The target, a CHAD domain-containing protein from Desulfosarcina ovata subsp. sediminis, had this sequence: MATDEITETRQRLRQLSSLSKQSWIDKKLRADLHEMRFRKAIKLALLMLQRRLESGVDGPFDPVISRKLDAISVLLND

The starting design, a minibinder of 72 residues, had this sequence: MRRLSAEQLREIMDELIDLFPAIIPDGDREEVREFQDAFLAYIDAREDGRDTSRAADDLERLLERLRRRRRR

Folding the sequences together gives this model.
């Protein structure tokens, strides 16, 4: 059974957050981990938006919004 | 890892804020402000070379709260 992408992203975010708090991590690595945490948090927000739009609960699908979300997703996966 | 520029982060923030009502039709202005504040605090801290942990914590906490509300 495939784990949905929101659940996977939440799990990775929790792992990154926990790792970033370890006392043995130097300042540079900690800064990189916080960048990864922030990018994953943004990705989570995007996934929540995409799921709501795909559900159709707010009416017809709007392709302009979908393209904006895709563009942001490409930036985050770079 | 390639870092997003401050300009790219601001653009992402602006786009997400415009779409925020679609994420939370019941959301209030305080939650939008929390999102904006965490995002701007991250950008400011990173540009100044300060610790970004609190801003990351704030954003993560907000998103988990929003996710839980969605399930009611």
């Amino acid at each position: 059974m495939a784990t949905d992408e929101i659940t996977e992203t939440r799990q990775r975010l929790r792992q990154l957050s926990s790792l970033s708090k370890q006392s043995w991590i130097d300042k540079k690595l900690r800064a990189d981990l916080h960048e990864m945490r922030f990018r994953k948090a943004i990705k989570l927000a995007l996934l929540m938006l995409q799921r709501r739009l795909e559900s159709g609960v707010d009416g017809p699908f709007d392709p302009v919004i979908s393209r904006k979300l895709d563009a942001i997703s490409v930036l985050l996966n770079d | 890892m390639r870092r997003l520029s401050a300009e790219q982060l601001r653009e992402i923030m602006d786009e997400l804020i415009d779409l925020f009502p679609a994420i939370i039709p019941d959301g209030d202005r305080e939650e939008v402000r929390e999102f904006q504040d965490a995002f701007l605090a991250y950008i400011d801290a990173r540009e100044d070379g300060r610790d970004t942990s609190r801003a990351a914590d704030d954003l993560e906490r907000l998103l988990e709260r929003l996710r839980r509300r969605r399930r009611r």

The site lay mostly on the target's helices, where a hydrophobic surface including F38, A41, I42, L49, I65 and I72 was bordered by charged residues such as R10, E35, R37, R52 and K68. The binder met it with three helices. Helix 1 set I12 and L19 along the stretch from target I65 to L75, helix 2 placed F39 and Y42 against target F38, and helix 3 brought L59 and L63 to target A41.

All structures and outcomes here were computed, with each effect judged by how a structure prediction model scored the interface and nothing measured in a laboratory. Each round edited the running best binder and was compared with it.

## Round 1: L19R/E60P/E64S

The variant L19R/E60P/E64S scored below the starting design. In helix 1, R19 still lay against target L49 and I65 but lost target L69, and it put a charge among hydrophobic side chains. In helix 3, P60 gave up a hydrogen bond to target S17 and a salt bridge to target R37, while S64 lost the salt bridge to target R10. Proline also tends to disrupt helices. Any of these changes could have contributed, and none was kept.

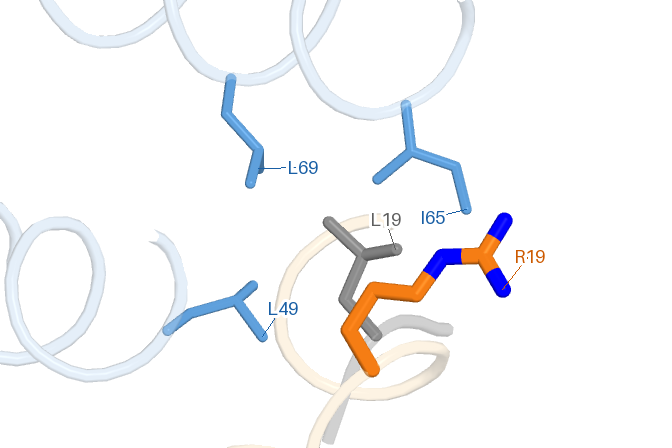
L19R is shown with target L49, I65 and L69, with the old side chain in gray, the new one in orange and the target residues in blue. These views use one predicted model apiece and draw its polar contacts as dashes; the text follows the consensus of the predictions, so the two can differ.

## Round 2: I12F

I12F was predicted to impair binding severely and was discarded. I12 in helix 1 had rested against target I72 and L75, whereas the variant could not be placed reliably on the target. An aromatic ring may have been too bulky for this space, although there were no dependable new contacts to confirm it.

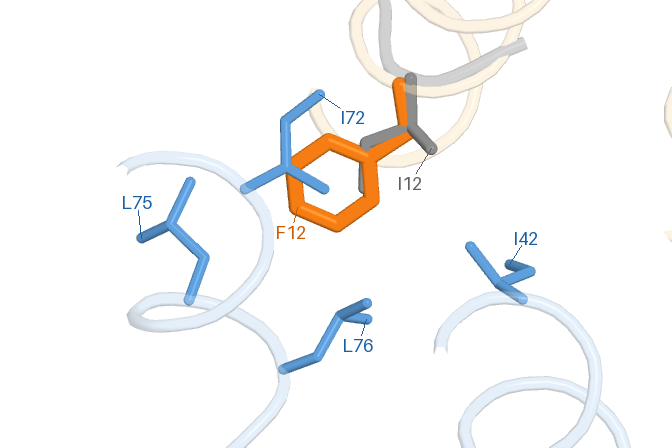
I12F is shown with target I42, I72, L75 and L76.

## Round 3: F39L

F39L was inferior by the score, so the starting design remained the running best. In helix 2, F39 had spanned target F38 and I42, but leucine reached only target F38. Binder L9 and L16 picked up contacts with the same patch, apparently without making up for the broad surface of the ring.

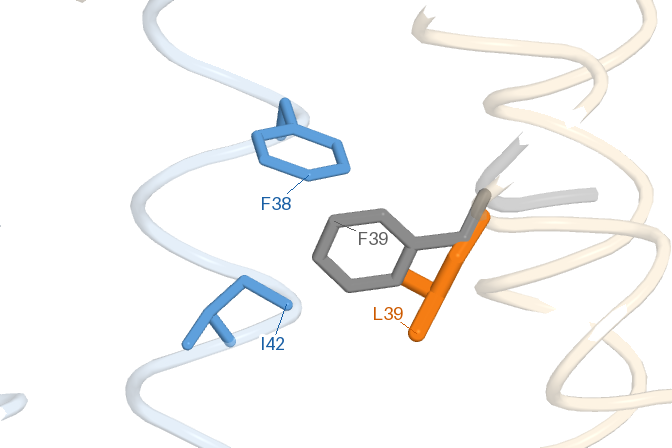
F39L is shown beside target F38 and I42.

## Round 4: E60I

E60I scored above the starting design and became the running best. Isoleucine kept this helix 3 position against target L13 while giving up the hydrogen bond to target S17 and the salt bridge to target R37. Elsewhere, binder E64 gained packing against target R10, and binder D57 lost its salt bridge to target K21. A nonpolar side chain probably suited the neighboring leucine better, since polar bonds do not always repay the cost of stripping water from a carboxylate.

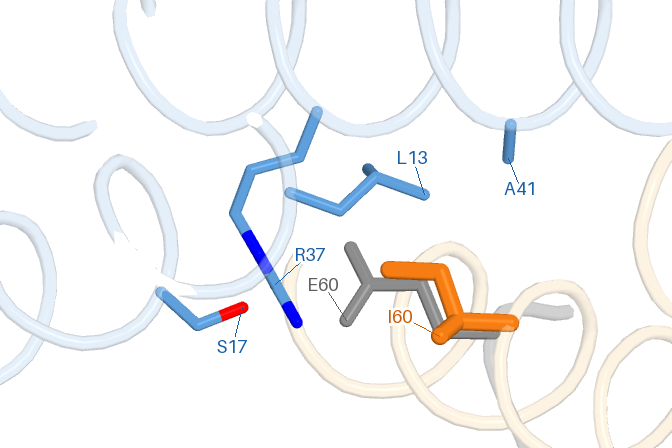
E60I is shown with target L13, S17, R37 and A41.

## Round 5: M1S/R3P/L19V

M1S/R3P/L19V was predicted to improve binding, and all three edits were carried forward. In the N-terminal loop, M1 had lain against target M36 and R39, whereas S1 only grazed target R39 and D78. P3 retained the contact with target E35. In helix 1, V19 kept target I65 but no longer reached target L49, and nearby binder I23 gained packing against target R52. Proline may have steadied the loop, but the contacts did not clearly explain the gain or single out an edit.

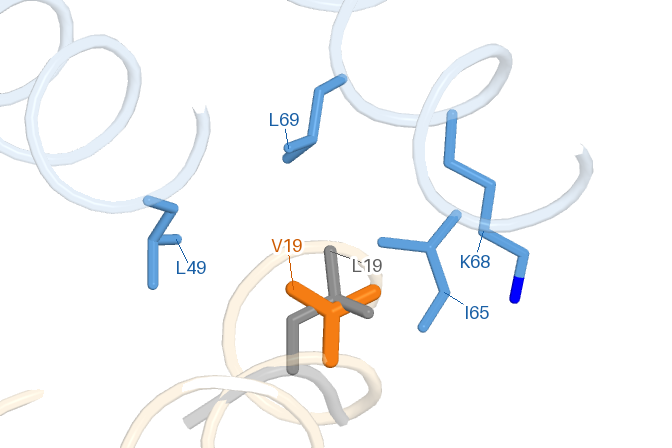
L19V is shown with target L49, I65, K68 and L69.

## Round 6: E11R/Y42F/R71M

E11R/Y42F/R71M was superior by the score and became the running best. In helix 2, F42 lay against target E35 and F38 as tyrosine had, without the hydrogen bond to target E35, which suggested that the hydroxyl was dispensable. Binder positions 11 and 71, in helices 1 and 3, had no lasting contact with the target before or after. They could still have acted through charge or helix stability, so Y42F could not take the credit alone.

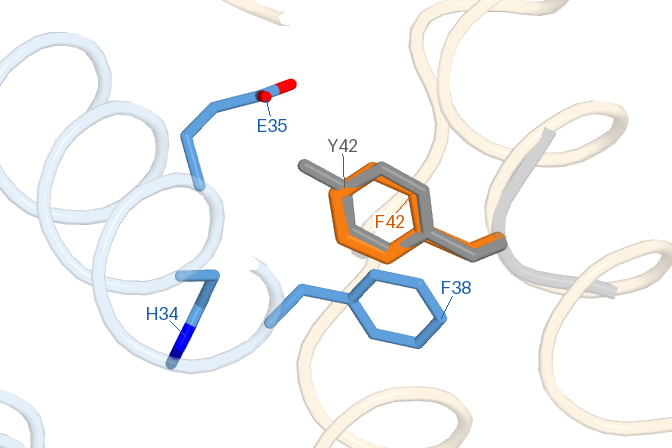
Y42F is shown with target H34, E35 and F38.

## Round 7: R2P

R2P scored about level with the running best and was not adopted. Both arginine and proline at this loop position formed a backbone hydrogen bond to target R39. A contact made through the main chain plausibly explained why the side chain mattered so little.

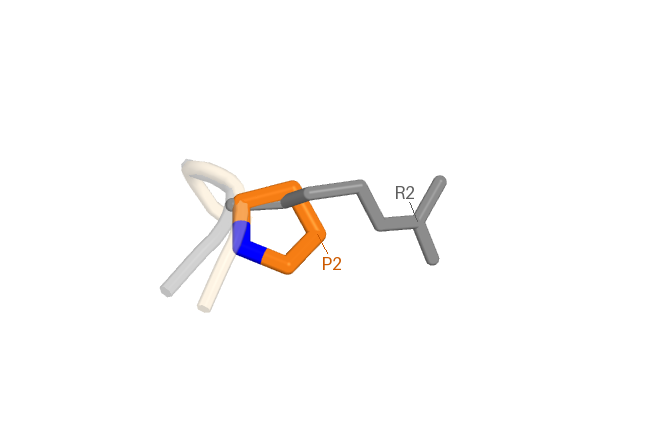
R2P is shown with no target residue near enough to be drawn.

## Round 8: L9F/I23R/A56I

L9F/I23R/A56I scored far below the running best and was dropped. In helix 1, L9 had touched target F38, and I23 had nestled against target L49, R52 and I65. In helix 3, A56 had met target R37. The variant had no trustworthy placement. Arginine at position 23 would bring a positive charge to a largely hydrophobic patch beside target R52, but crowding by the larger F9 or I56 was also possible.

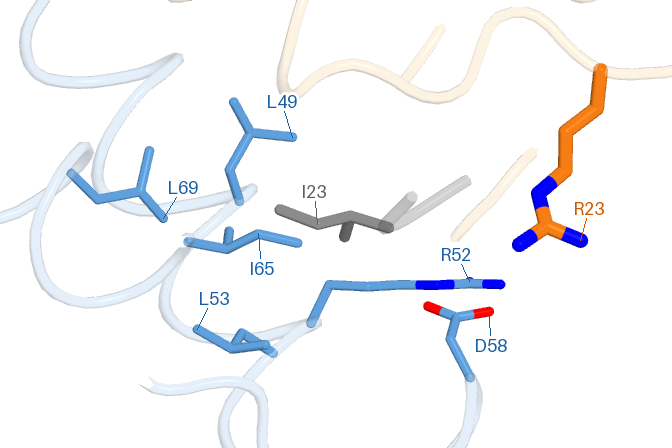
I23R is shown with target L49, R52, L53, D58, I65 and L69, with the variant laid onto the earlier design's pose.

## Round 9: L9F/F39L/D57N

L9F/F39L/D57N was greatly inferior by the score and was not kept. F9 still met target F38, and L39 this time retained both target F38 and I42. In helix 3, N57 reduced a salt bridge with target R37 to a hydrogen bond. Along helix 1, binder I12, D18 and V19 lost their contacts with target I72, K68 and I65, respectively. The larger F9 may have displaced that helix, though F39L had already been unfavorable alone.

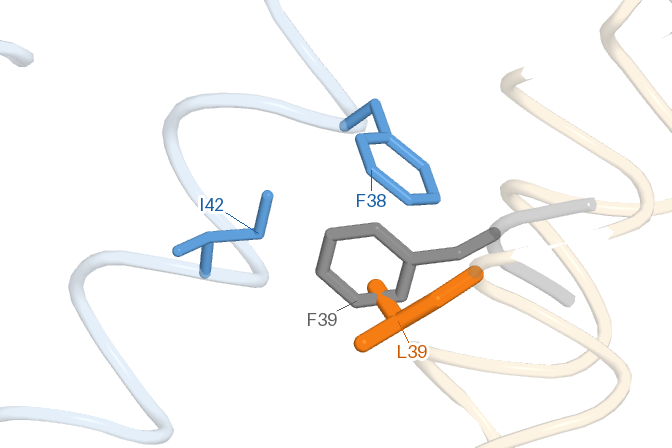
F39L is shown with target F38 and I42.

## Round 10: P25Y/R67W/R70M

P25Y/R67W/R70M left the score essentially unchanged, and the running best stood. The helix 3 edits removed positive charges near target R10 and R52. W67 lay against target I6, R10 and M48, and M70 also reached target M48. In the loop after helix 1, P25 had rested on target D58, whereas Y25 only brushed target R52 and D58. Gains in the helix may have offset a loss in the loop, or each edit may have mattered little.

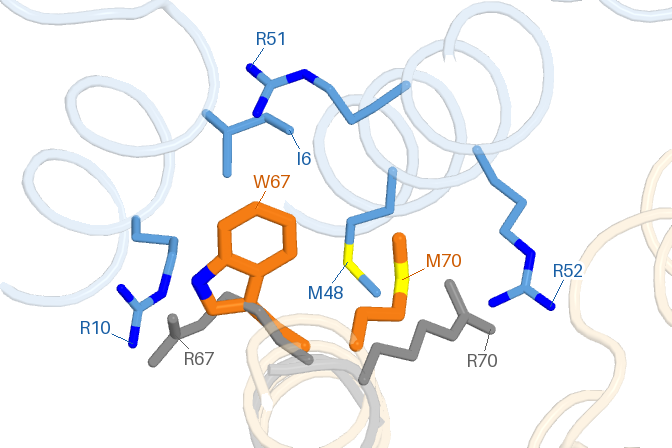
R67W/R70M is shown with target I6, R10, M48, R51 and R52.

## Round 11: L9W/F39W/R70L

L9W/F39W/R70L was predicted to impair binding greatly and was rejected. Binder L9 and F39 had both touched target F38, and binder R70 had sat near the like charge of target R52. No reliable arrangement emerged for the new complex. Two tryptophans directed at one patch probably overfilled it, although the effect of R70L could not be separated from theirs.

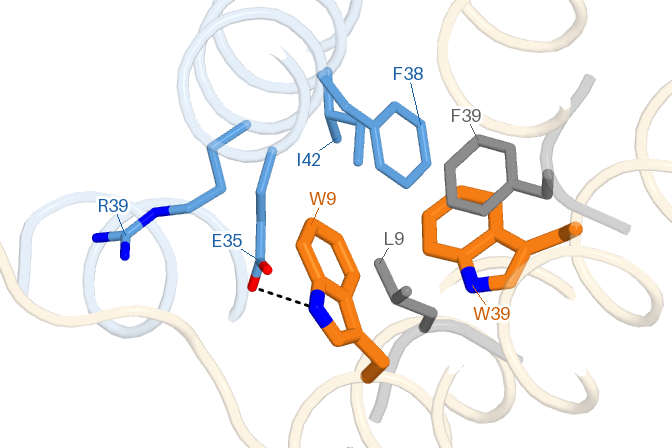
L9W/F39W is shown with target E35, F38, R39 and I42.

## Round 12: P25I

P25I alone scored far below the running best and was set aside. Proline had contacted target D58, and with isoleucine the binder's position became uncertain. Proline restricts the backbone and may have helped shape the loop after helix 1. Because tyrosine had been tolerated here alongside other edits, the difficulty may also have involved isoleucine's branching close to the backbone.

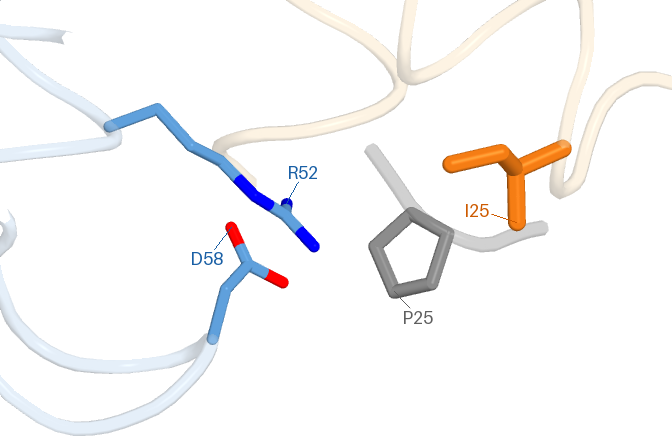
P25I is shown with target R52 and D58, with the variant superimposed on the earlier design's pose.

## Round 13: L4A/D18K/F42Y

L4A/D18K/F42Y scored below the running best and was not retained. Shortening loop residue L4 removed its packing against target R39 and left only a glancing contact with target E35. In helix 1, K18 lost the salt bridge to target K68, as expected from reversing the charge. Y42 restored the hydrogen bond to target E35, but any benefit from it was evidently too small to offset the other changes.

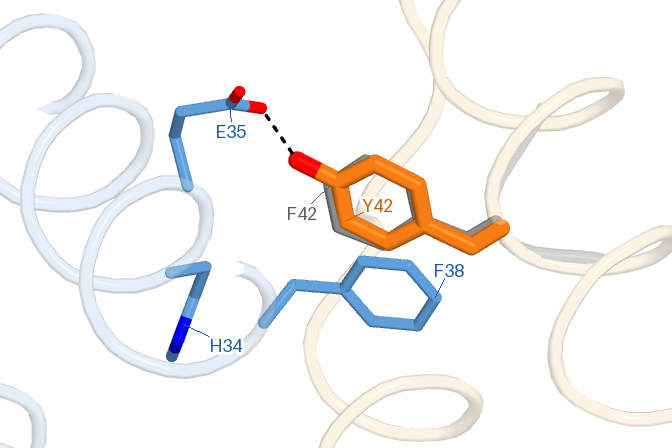
F42Y is shown beside target H34, E35 and F38.

## Round 14: Q8N/D57L/L63A

By the score, Q8N/D57L/L63A was far inferior, and it was discarded. Q8 in helix 1 had only skimmed target L75. In helix 3, however, D57 had formed a salt bridge with target R37, and L63 had covered target A41, L44 and A45. None of the replacements held a steady contact. The losses in helix 3 were the likelier cause, though their separate shares were unknown.

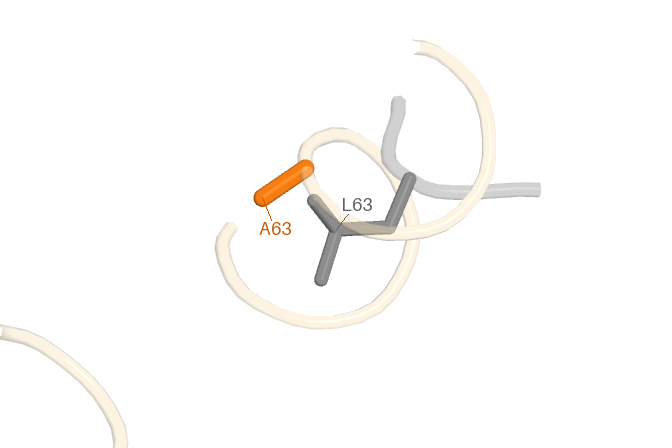
L63A is shown with the old binder laid onto the new pose and no target residue close enough to be drawn.

## Round 15: D48R/A56L/D57E

D48R/A56L/D57E was predicted to impair binding and was not carried forward. Position 48 in helix 2 made no stable target contact in either form. L56 extended alanine's contact with target R37 to target H34 and F38, and E57 preserved the salt bridge to target R37. Binder I60, however, lost target L13. The larger side chains may have shifted helix 3, adding local contact at the expense of the fit farther along.

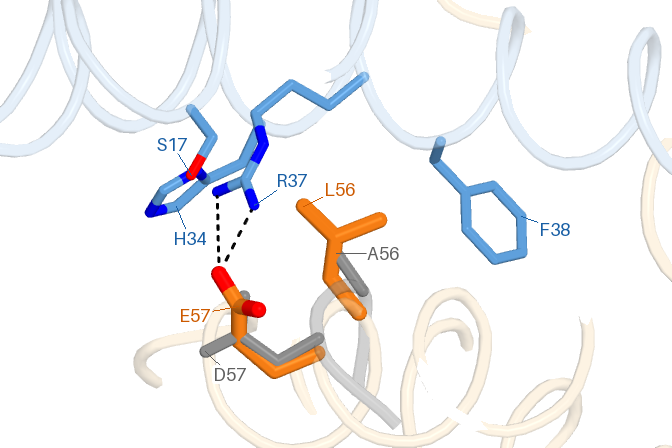
A56L/D57E is shown with target S17, H34, R37 and F38.

## Round 16: D18E

D18E scored on a par with the running best, which was retained. Glutamate in helix 1 formed the same salt bridge to target K68 as aspartate. The flexible lysine could presumably accommodate either length of acidic side chain.

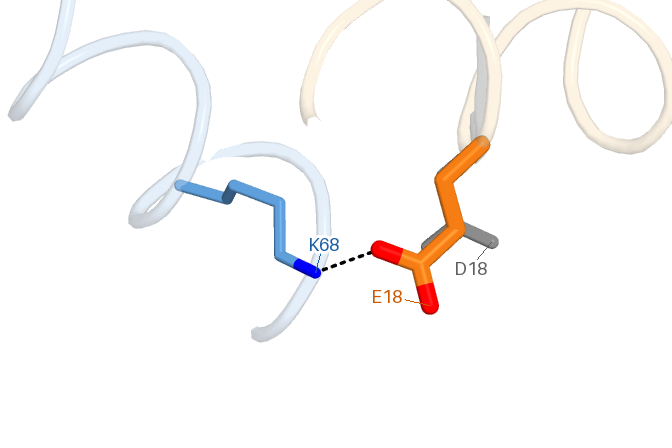
D18E is shown with target K68.

## Round 17: R2K

R2K made no appreciable difference to the score and was not adopted. Lysine preserved the loop's backbone hydrogen bond to target R39, as proline had, again suggesting that this position contributed through its main chain.

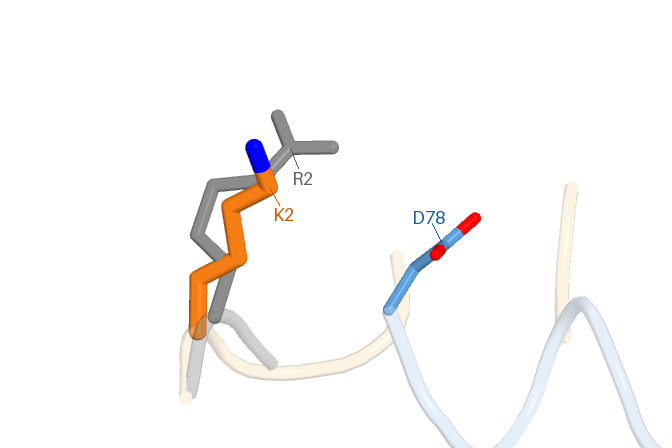
R2K is shown with target D78.

## The final design

The best design overall came from round 6. It carried M1S/R3P/E11R/L19V/Y42F/E60I/R71M, scored far above the starting design and had a confidently predicted interface.

Its sequence was: SRPLSAEQLRRIMDELIDVFPAIIPDGDREEVREFQDAFLAFIDAREDGRDTSRAADDLIRLLERLRRRRMR

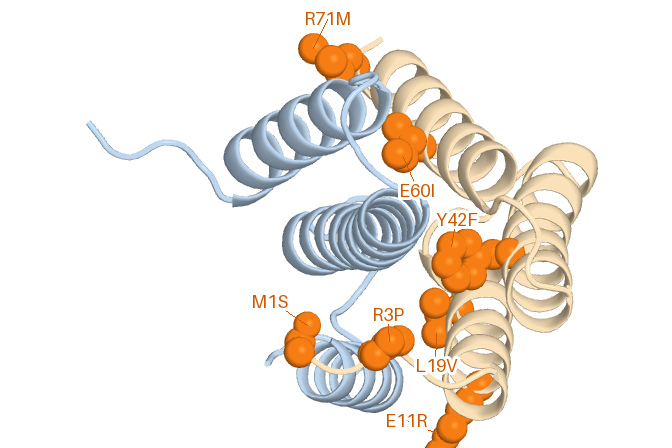
The whole final complex is shown with the target in pale blue, the binder in pale orange and the side chains that differ from the start as orange spheres.

## What the target wants from a binder

The predictions favored a hydrophobic face with closely fitted side chains. Binder F39 and F42 supplied aromatic rings around target F38, while aliphatic I12, V19 and I23 followed the surface formed by target L49, I65, I72 and L75. In helix 3, L59 and L63 covered target A41, and I60 met target L13. The clearest evidence came from single edits, which favored isoleucine over glutamate at 60, isoleucine over phenylalanine at 12, phenylalanine over leucine at 39 and proline over isoleucine at 25.

Around that face, the favored design paired binder E15 and D18 with target K68, D57 with target R37, E64 with target R10 and R46 with target E35, although none of these salt bridges was removed in isolation. Binder position 18 accepted either acidic residue, and position 2 accepted arginine, lysine or proline.

With less certainty, because the edits came in groups, the predictions argued against extra bulk at binder positions 9, 39 and 56, positive charge at 18, 19 and 23, proline at 60, loss of the acid at 57 or 64, and trimming L4 or L63 to alanine.